Mutating a minibinder against a Leucobacter RES domain-containing protein

The target is a RES domain-containing protein from Leucobacter.

Target sequence: MSEFLPPPDAAAFPDLERDAGWVREVPPGTALARIFRAGGPHPAAWHSFRTYGPLDARFDPHPEPPGDAPGDGVLYAVLEQADVVQDTASAFAACMLEVFQATRIVRRTSGAPTLAVFESTRALRLLDLSDSDWVAVAGGNGAISSGDRMASRAWARAIRTRYPSLDGVISASSVVPSARVVALWSPAMDVLPQHPLAQLRLDRDELTGAINRIAERYGYVVLP

Starting binder sequence: MLTEKELKRKIEEAKSIEEALKYLEEFSGVDISKYDTSHISLKQFKHLHRVGGYFIRAFLKLK

This is the structural model for those sequences.
Amino acid sequence: MSEFLPPPDAAAFPDLERDAGWVREVPPGTALARIFRAGGPHPAAWHSFRTYGPLDARFDPHPEPPGDAPGDGVLYAVLEQADVVQDTASAFAACMLEVFQATRIVRRTSGAPTLAVFESTRALRLLDLSDSDWVAVAGGNGAISSGDRMASRAWARAIRTRYPSLDGVISASSVVPSARVVALWSPAMDVLPQHPLAQLRLDRDELTGAINRIAERYGYVVLP
Amino acid sequence: MLTEKELKRKIEEAKSIEEALKYLEEFSGVDISKYDTSHISLKQFKHLHRVGGYFIRAFLKLK
């Protein structure tokens, strides 16, 4: 049973200089990973910030109702995990589980799902929703990371408005709690390099073993 | 023979890509001479390993 997340009260949001620990600084050169769809009806590039929203993603900053909001783009990624030793708990595994969680079916070809790994080109300033007590100080709780997504999006909008210079938020994954999901917002658009470190279609033969191991561990089905 | 934990630690501590590749060979038994890594720095190799773990071979090119 998830904790109830109350509506945000921006008047209760503290000035960030009060506690440096609330903002996670991700150093330049840190790797981030995401799976995006390079094909299908709405093809994207690895670097595309989505300005149409809000959709069903937890930290979409877009104002209601759904529409195009050029100043409120979002890009989701998973932070590299230096301490993780098993491939089934890797950042790639977290990306896969996050993207395919709705059906728990990994379709390797449909929509050309593609892993991108990229370096941040500067330090990222991210509000830490899981490894700091900012949420509790601001009147919320852990449901921001794991509960109702509509409630979390209301908090995302309030955070974006209250702290307009932040690059986004970082949160524990609701699917893989050891993973850290980053929602980069439009202020972070300049963090992206000209080229990713890697860009790999999920249908590459070299990924078959890893995909099968991850899917088997978590009860996902793999289809061509 | 290296374990996954030992491989991860040794790659993090490696001072050159040649050293990192030898550890990968020790772990996997795969002949590293068939992979082209000229497009990847040691720093990038370490970041890719932090993303992909021991399936990092998917990020390398065959010669």

Every structure and outcome here is a computer prediction, and none has been confirmed by experiment.

Binder Lys43 grazes target Glu119, Leu48 rests on target Val117, and Phe55 lies against target Asp87 and Ala210. Do K43R, L48D and F55R together bring a gain in affinity? No, predicted affinity falls sharply, and the mutant has no reliable placement on the target. Putting charges in place of two hydrophobic contacts is a plausible cause, though no single mutation can be blamed.

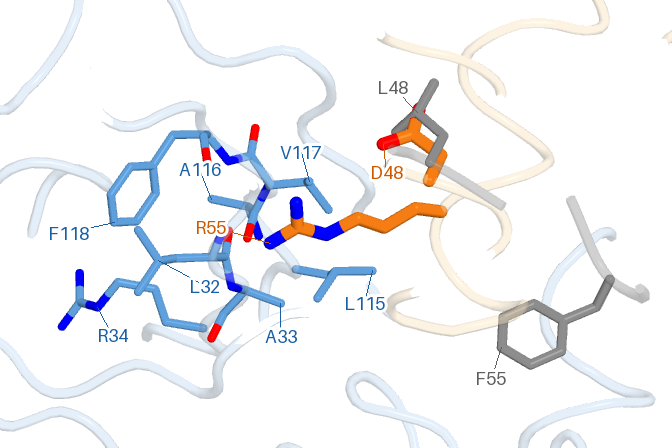
F55R and L48D, overlaid on the earlier pose near target Leu115 and Val117, with old side chains gray, new ones orange and target residues blue. Only one of the repeated predictions is pictured each time, with dashes for its possible hydrogen bonds; a bond that most other predictions lack is treated as absent in the text.

Binder Glu4 brushes target Val85 and Gln86, Lys8 hydrogen-bonds to the target backbone at Gln81 and Val84, and Gln44 touches target Leu197. Would E4R, K8E and Q44N hurt the binder's grip? Yes, modelled binding is far weaker, with no dependable pose. Glutamate cannot donate lysine's hydrogen bonds, which may be part of the reason.

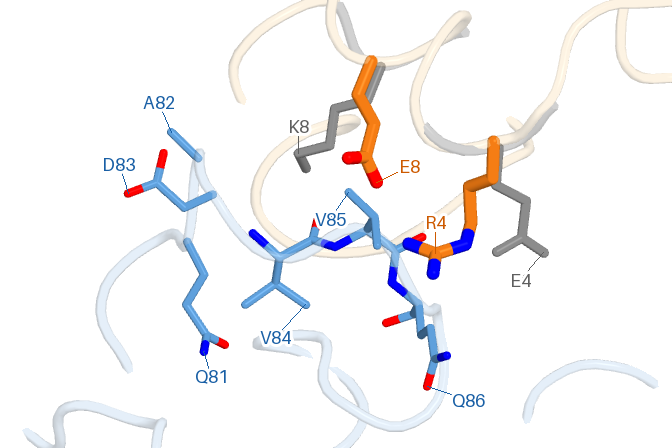
K8E and E4R, overlaid on the earlier pose beside target Gln81 to Gln86.

Binder Arg50 forms a salt bridge with target Glu80, while Gln44 and Phe55 touch target Leu197 and Ala210, respectively. Do Q44R, R50E and F55M raise, lower or preserve binding? They are predicted to lower it greatly. The new contacts are uncertain, but Glu50 would probably be repelled by target Glu80.

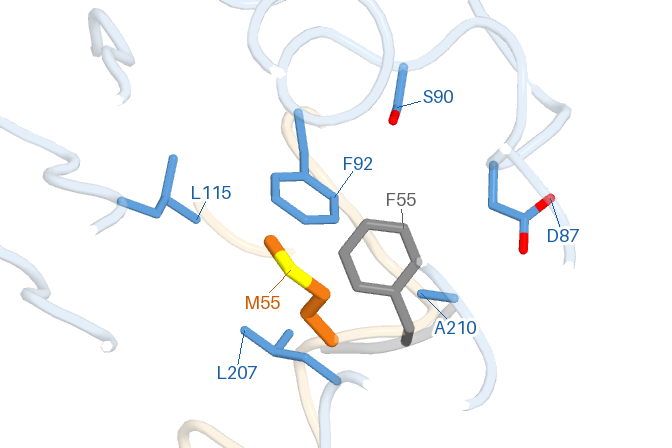
F55M, overlaid on the earlier pose near target Asp87, Phe92 and Ala210.

Binder Tyr54, in a loop, leans on target Asp87 and Arg213. Is the Y54K mutant a better binder than the starting design? No, they are predicted to be on par, so tyrosine stays. The lysine pairs with target Asp87 but sits near the target's positive Arg213, so attraction and repulsion may cancel.

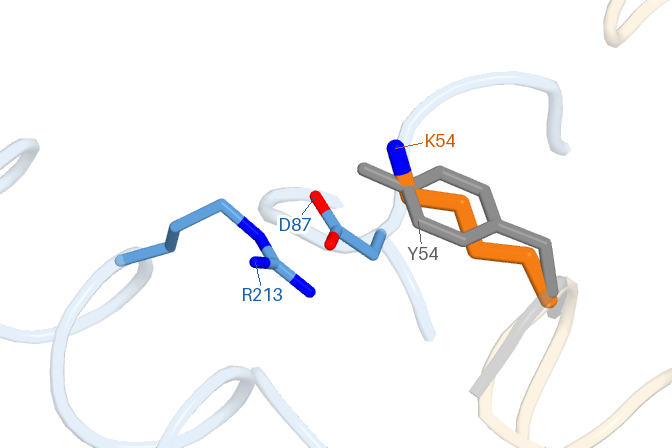
Y54K with target Asp87 and Arg213.

Lys8, in the binder's first helix, lies against Ala82, Val84 and Val85 of a target loop. Does K8R weaken or strengthen binding? It strengthens predicted binding, giving the best design so far. Arg8 keeps the hydrogen bond to target Val84 and adds a salt bridge to target Asp87, probably thanks to its longer reach. Binder Glu4 also gains contacts, including a salt bridge to target Arg213.

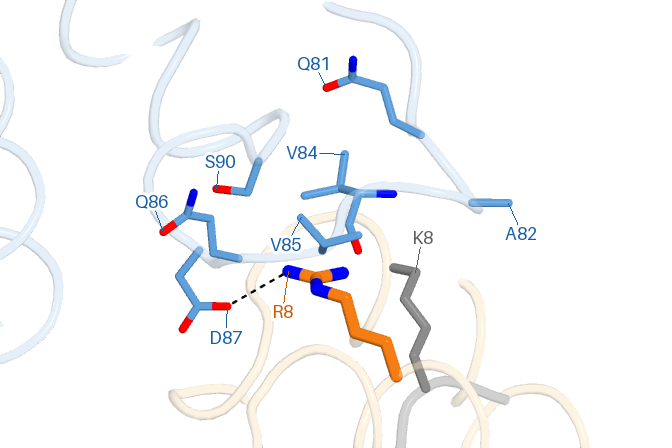
K8R with target Val84, Val85 and Asp87.

Binder Arg8 now pairs with target Asp87, Leu48 touches target Val117 and Leu197, and Phe55 meets target Phe92 and Ala210. Do R8H, L48F and F55T improve affinity? No, computed affinity drops steeply, and no trustworthy pose emerges. A lost salt bridge and two reshaped hydrophobic contacts could each contribute.

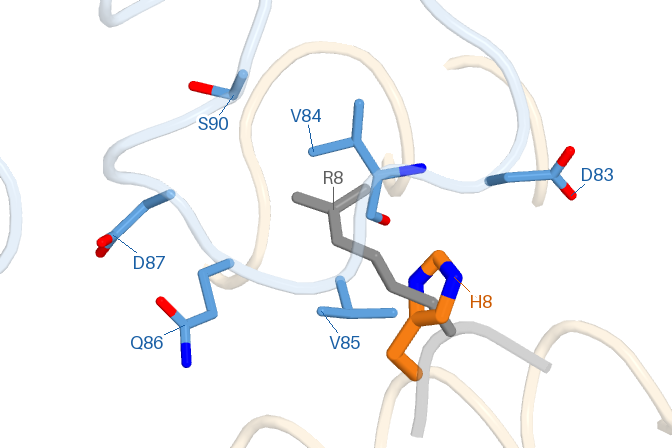
R8H with target Asp83 to Asp87 and Ser90.

Binder Glu4 bonds to the backbone of target Asp87 and pairs with target Arg213, while Arg8 pairs with the same aspartate's side chain. Would E4L with R8H loosen the binder's grip? Yes, binding is expected to weaken. The pose is uncertain, but neither replacement is likely to preserve its salt bridge.

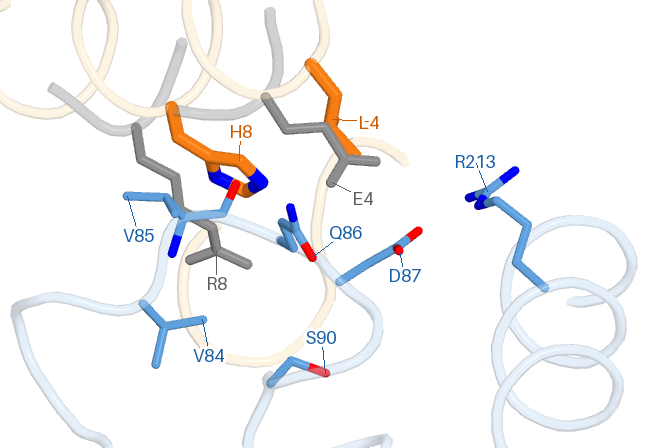
R8H and E4L with target Val84, Asp87 and Arg213.

Does E4L alone, replacing the binder glutamate that contacts target Gln86, Asp87 and Arg213, raise, lower or preserve binding? It lowers predicted binding greatly and leaves no convincing pose. In this design, the polar contacts of Glu4 appear to matter.

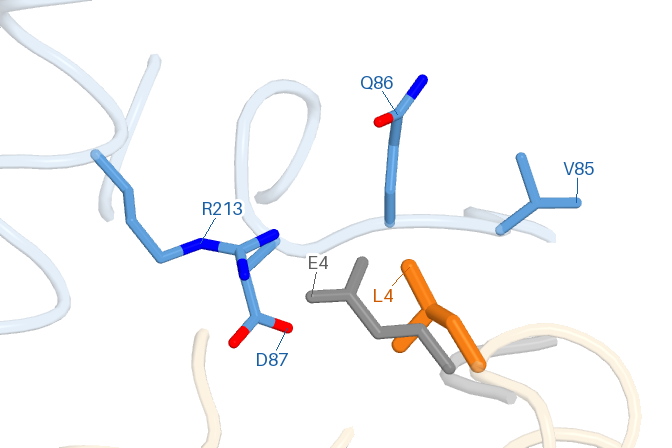
E4L, overlaid on the earlier pose near target Gln86, Asp87 and Arg213.

Binder Arg8 still pairs with target Asp87, and Phe55, in the fourth helix, touches target Phe92 and Ala210. Is the mutant with R8H and F55D a better binder than the best design so far? Yes, it is predicted to bind better, and both mutations are kept. His8 rests on target Val84 and Val85, while Asp55 stays against target Ala210 and takes over from binder Glu4 as the partner of target Arg213. That new salt bridge may explain the gain, although neither mutation is tested alone.

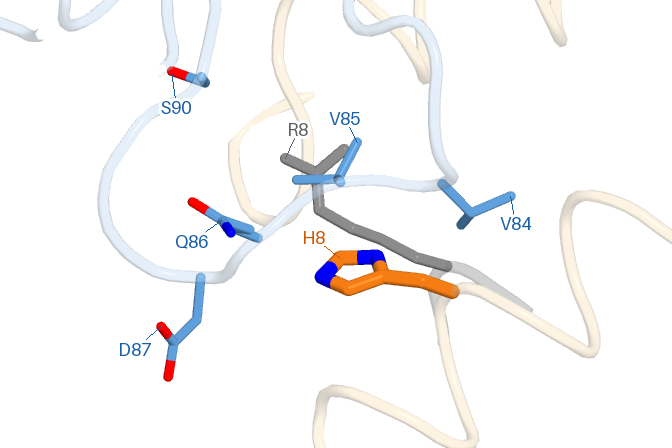
R8H with target Val84, Val85 and Asp87.

His47, in the binder's third helix, hydrogen-bonds to target Glu80 and the backbone of target Gly29. Does H47K weaken or strengthen binding? It weakens modelled binding severely. Lys47 keeps the backbone bond but leaves target Glu80 for Glu119, and binder Arg50 loses its backbone bond to target Gln81. The new salt bridge apparently cannot repay these losses.

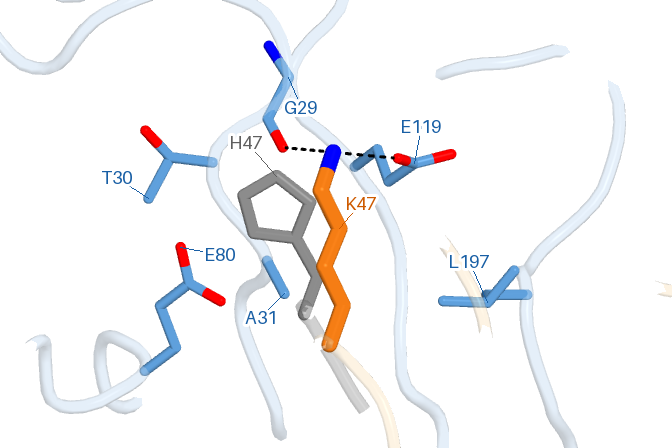
H47K with target Gly29, Glu80 and Glu119.

Binder Glu4 now sits near the like-charged target Asp87, Gly53 skims target Ser90, and Tyr54 leans on target Arg213. Do E4L, G53Q and Y54S bring a gain in affinity? Yes, predicted affinity improves, and all three carry forward. Leu4 settles against target Val84 and Asp87, Gln53 hydrogen-bonds to the backbone of target Asp83, and Ser54 makes little contact. E4L may be acceptable here because binder Asp55 already supplies the salt bridge that Glu4 once made.

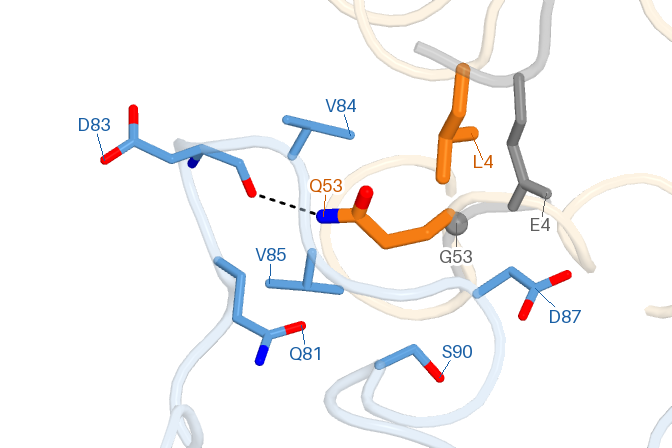
G53Q and E4L with target Asp83, Val84, Asp87 and Ser90.

Leu60, in the binder's tail, makes a backbone hydrogen bond to target Arg204. Would L60R hurt the binder's grip? Yes, binding is predicted to be far weaker, and the mutant cannot be placed reliably. Repulsion between the arginines is possible, as is a disturbed tail shape.

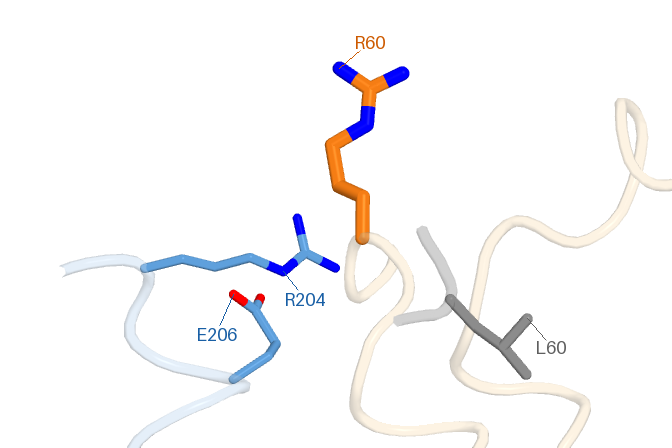
L60R, overlaid on the earlier pose near target Arg204 and Glu206.

Binder Lys5 touches target Val84, Arg57 has no lasting target contact, and Lys61 grazes target Arg204. Do K5E, R57Y and K61P raise, lower or preserve binding? They raise computed binding and are kept. Glu5 and Pro61 touch what the lysines did, Tyr57 brushes target Glu206, and binder Tyr35 now rests on that glutamate. With other contacts both gained and lost, the cause is unclear.

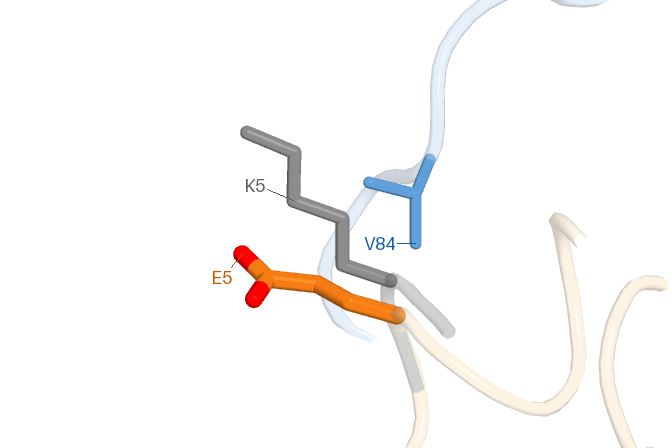
K5E with target Val84.

Binder Leu48 sits on Val117 in a target strand. Is the L48W mutant a better binder than the best design so far? No, it is predicted to be much poorer. Trp48 lies on target Leu197 and Ala198 instead, bonding to the former's backbone, and binder Gln44 loses a hydrogen bond to target Glu119. The large ring probably does not fit where leucine does.

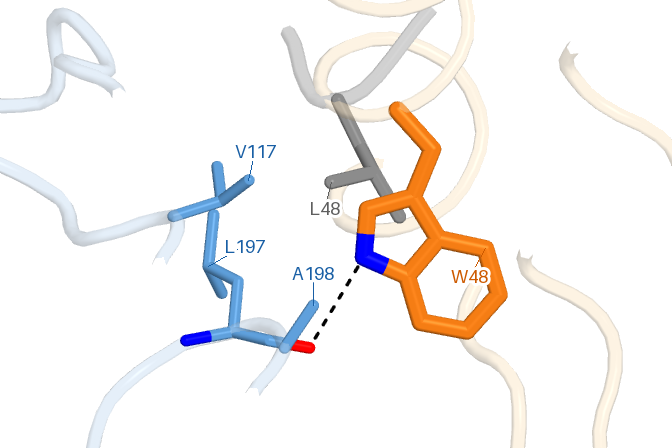
L48W with target Val117, Leu197 and Ala198.

Binder Leu4 touches target Val84, Gln86 and Asp87, Lys34 skims target Glu206, and Leu60 bonds through its backbone to target Arg204. Do L4F, K34Y and L60E weaken or strengthen binding? They greatly weaken predicted binding, leaving no credible pose. Both charges at position 60 have now accompanied losses, which hints that leucine itself matters, though the other mutations may share the blame.

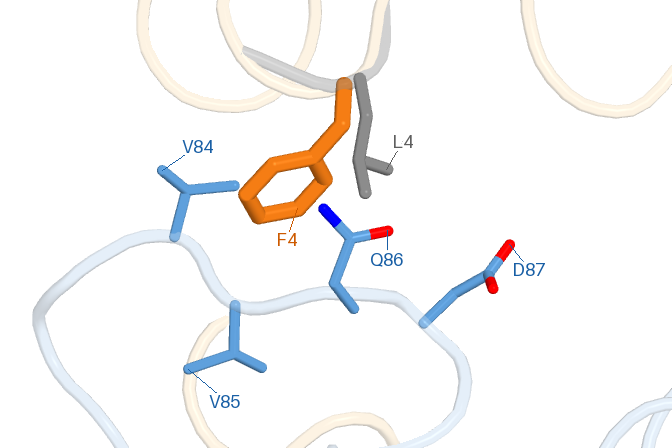
L4F, overlaid on the earlier pose beside target Val84 to Asp87.

Binder His47 hydrogen-bonds to target Glu80, Gln53 lies against target Val85 and Ser90, and Pro61 grazes target Arg204. Do H47A, Q53G and P61K improve affinity? No, they reduce predicted affinity. All three new residues make only glancing contact. As with H47K, losing the bond to target Glu80 may contribute.

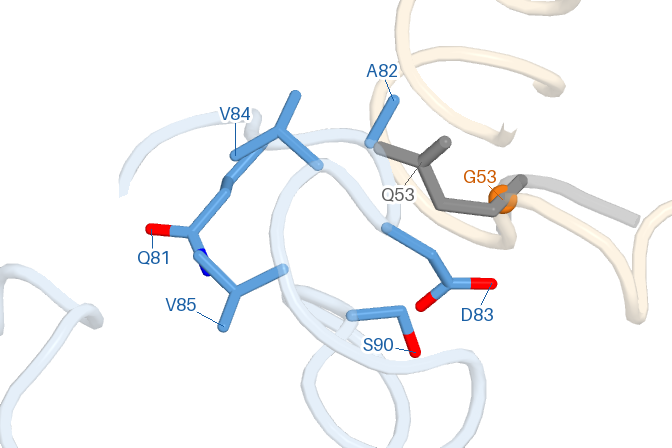
Q53G with target Asp83, Val85 and Ser90.

The best design overall carries E4L, K5E, K8H, G53Q, Y54S, F55D, R57Y and K61P. It is predicted to bind far better than the start, with a confidently modelled interface.

Final binder sequence: MLTLEELHRKIEEAKSIEEALKYLEEFSGVDISKYDTSHISLKQFKHLHRVGQSDIYAFLPLK

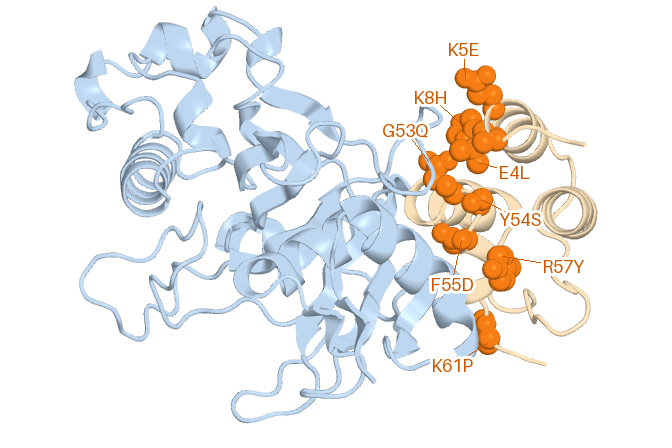
The final complex, with the target pale blue, the binder pale orange and side chains that differ from the start as orange spheres.

The predictions favor a hydrophobic center, with binder Leu48, Val51 and Phe59 around target Val117 and Ala58 against target Leu207, although only Leu48 among these is varied. Beside it, they favor binder His47 and Arg50 as hydrogen-bonding and salt-bridging partners for target Glu80. The target loop from Ala82 to Ser90 is well served by binder Leu4, His8 and Gln53, which combine packing with a hydrogen bond to its backbone. Target Arg213 appears to prefer an acidic partner, and leucine at binder position 4 is favored only in designs where Asp55 fills that role.

The predictions disfavor lysine at binder position 47, tryptophan at 48 and arginine at 60. Less certainly, since the evidence comes from combined mutations, they also disfavor acidic residues at binder positions 8, 48, 50 and 60.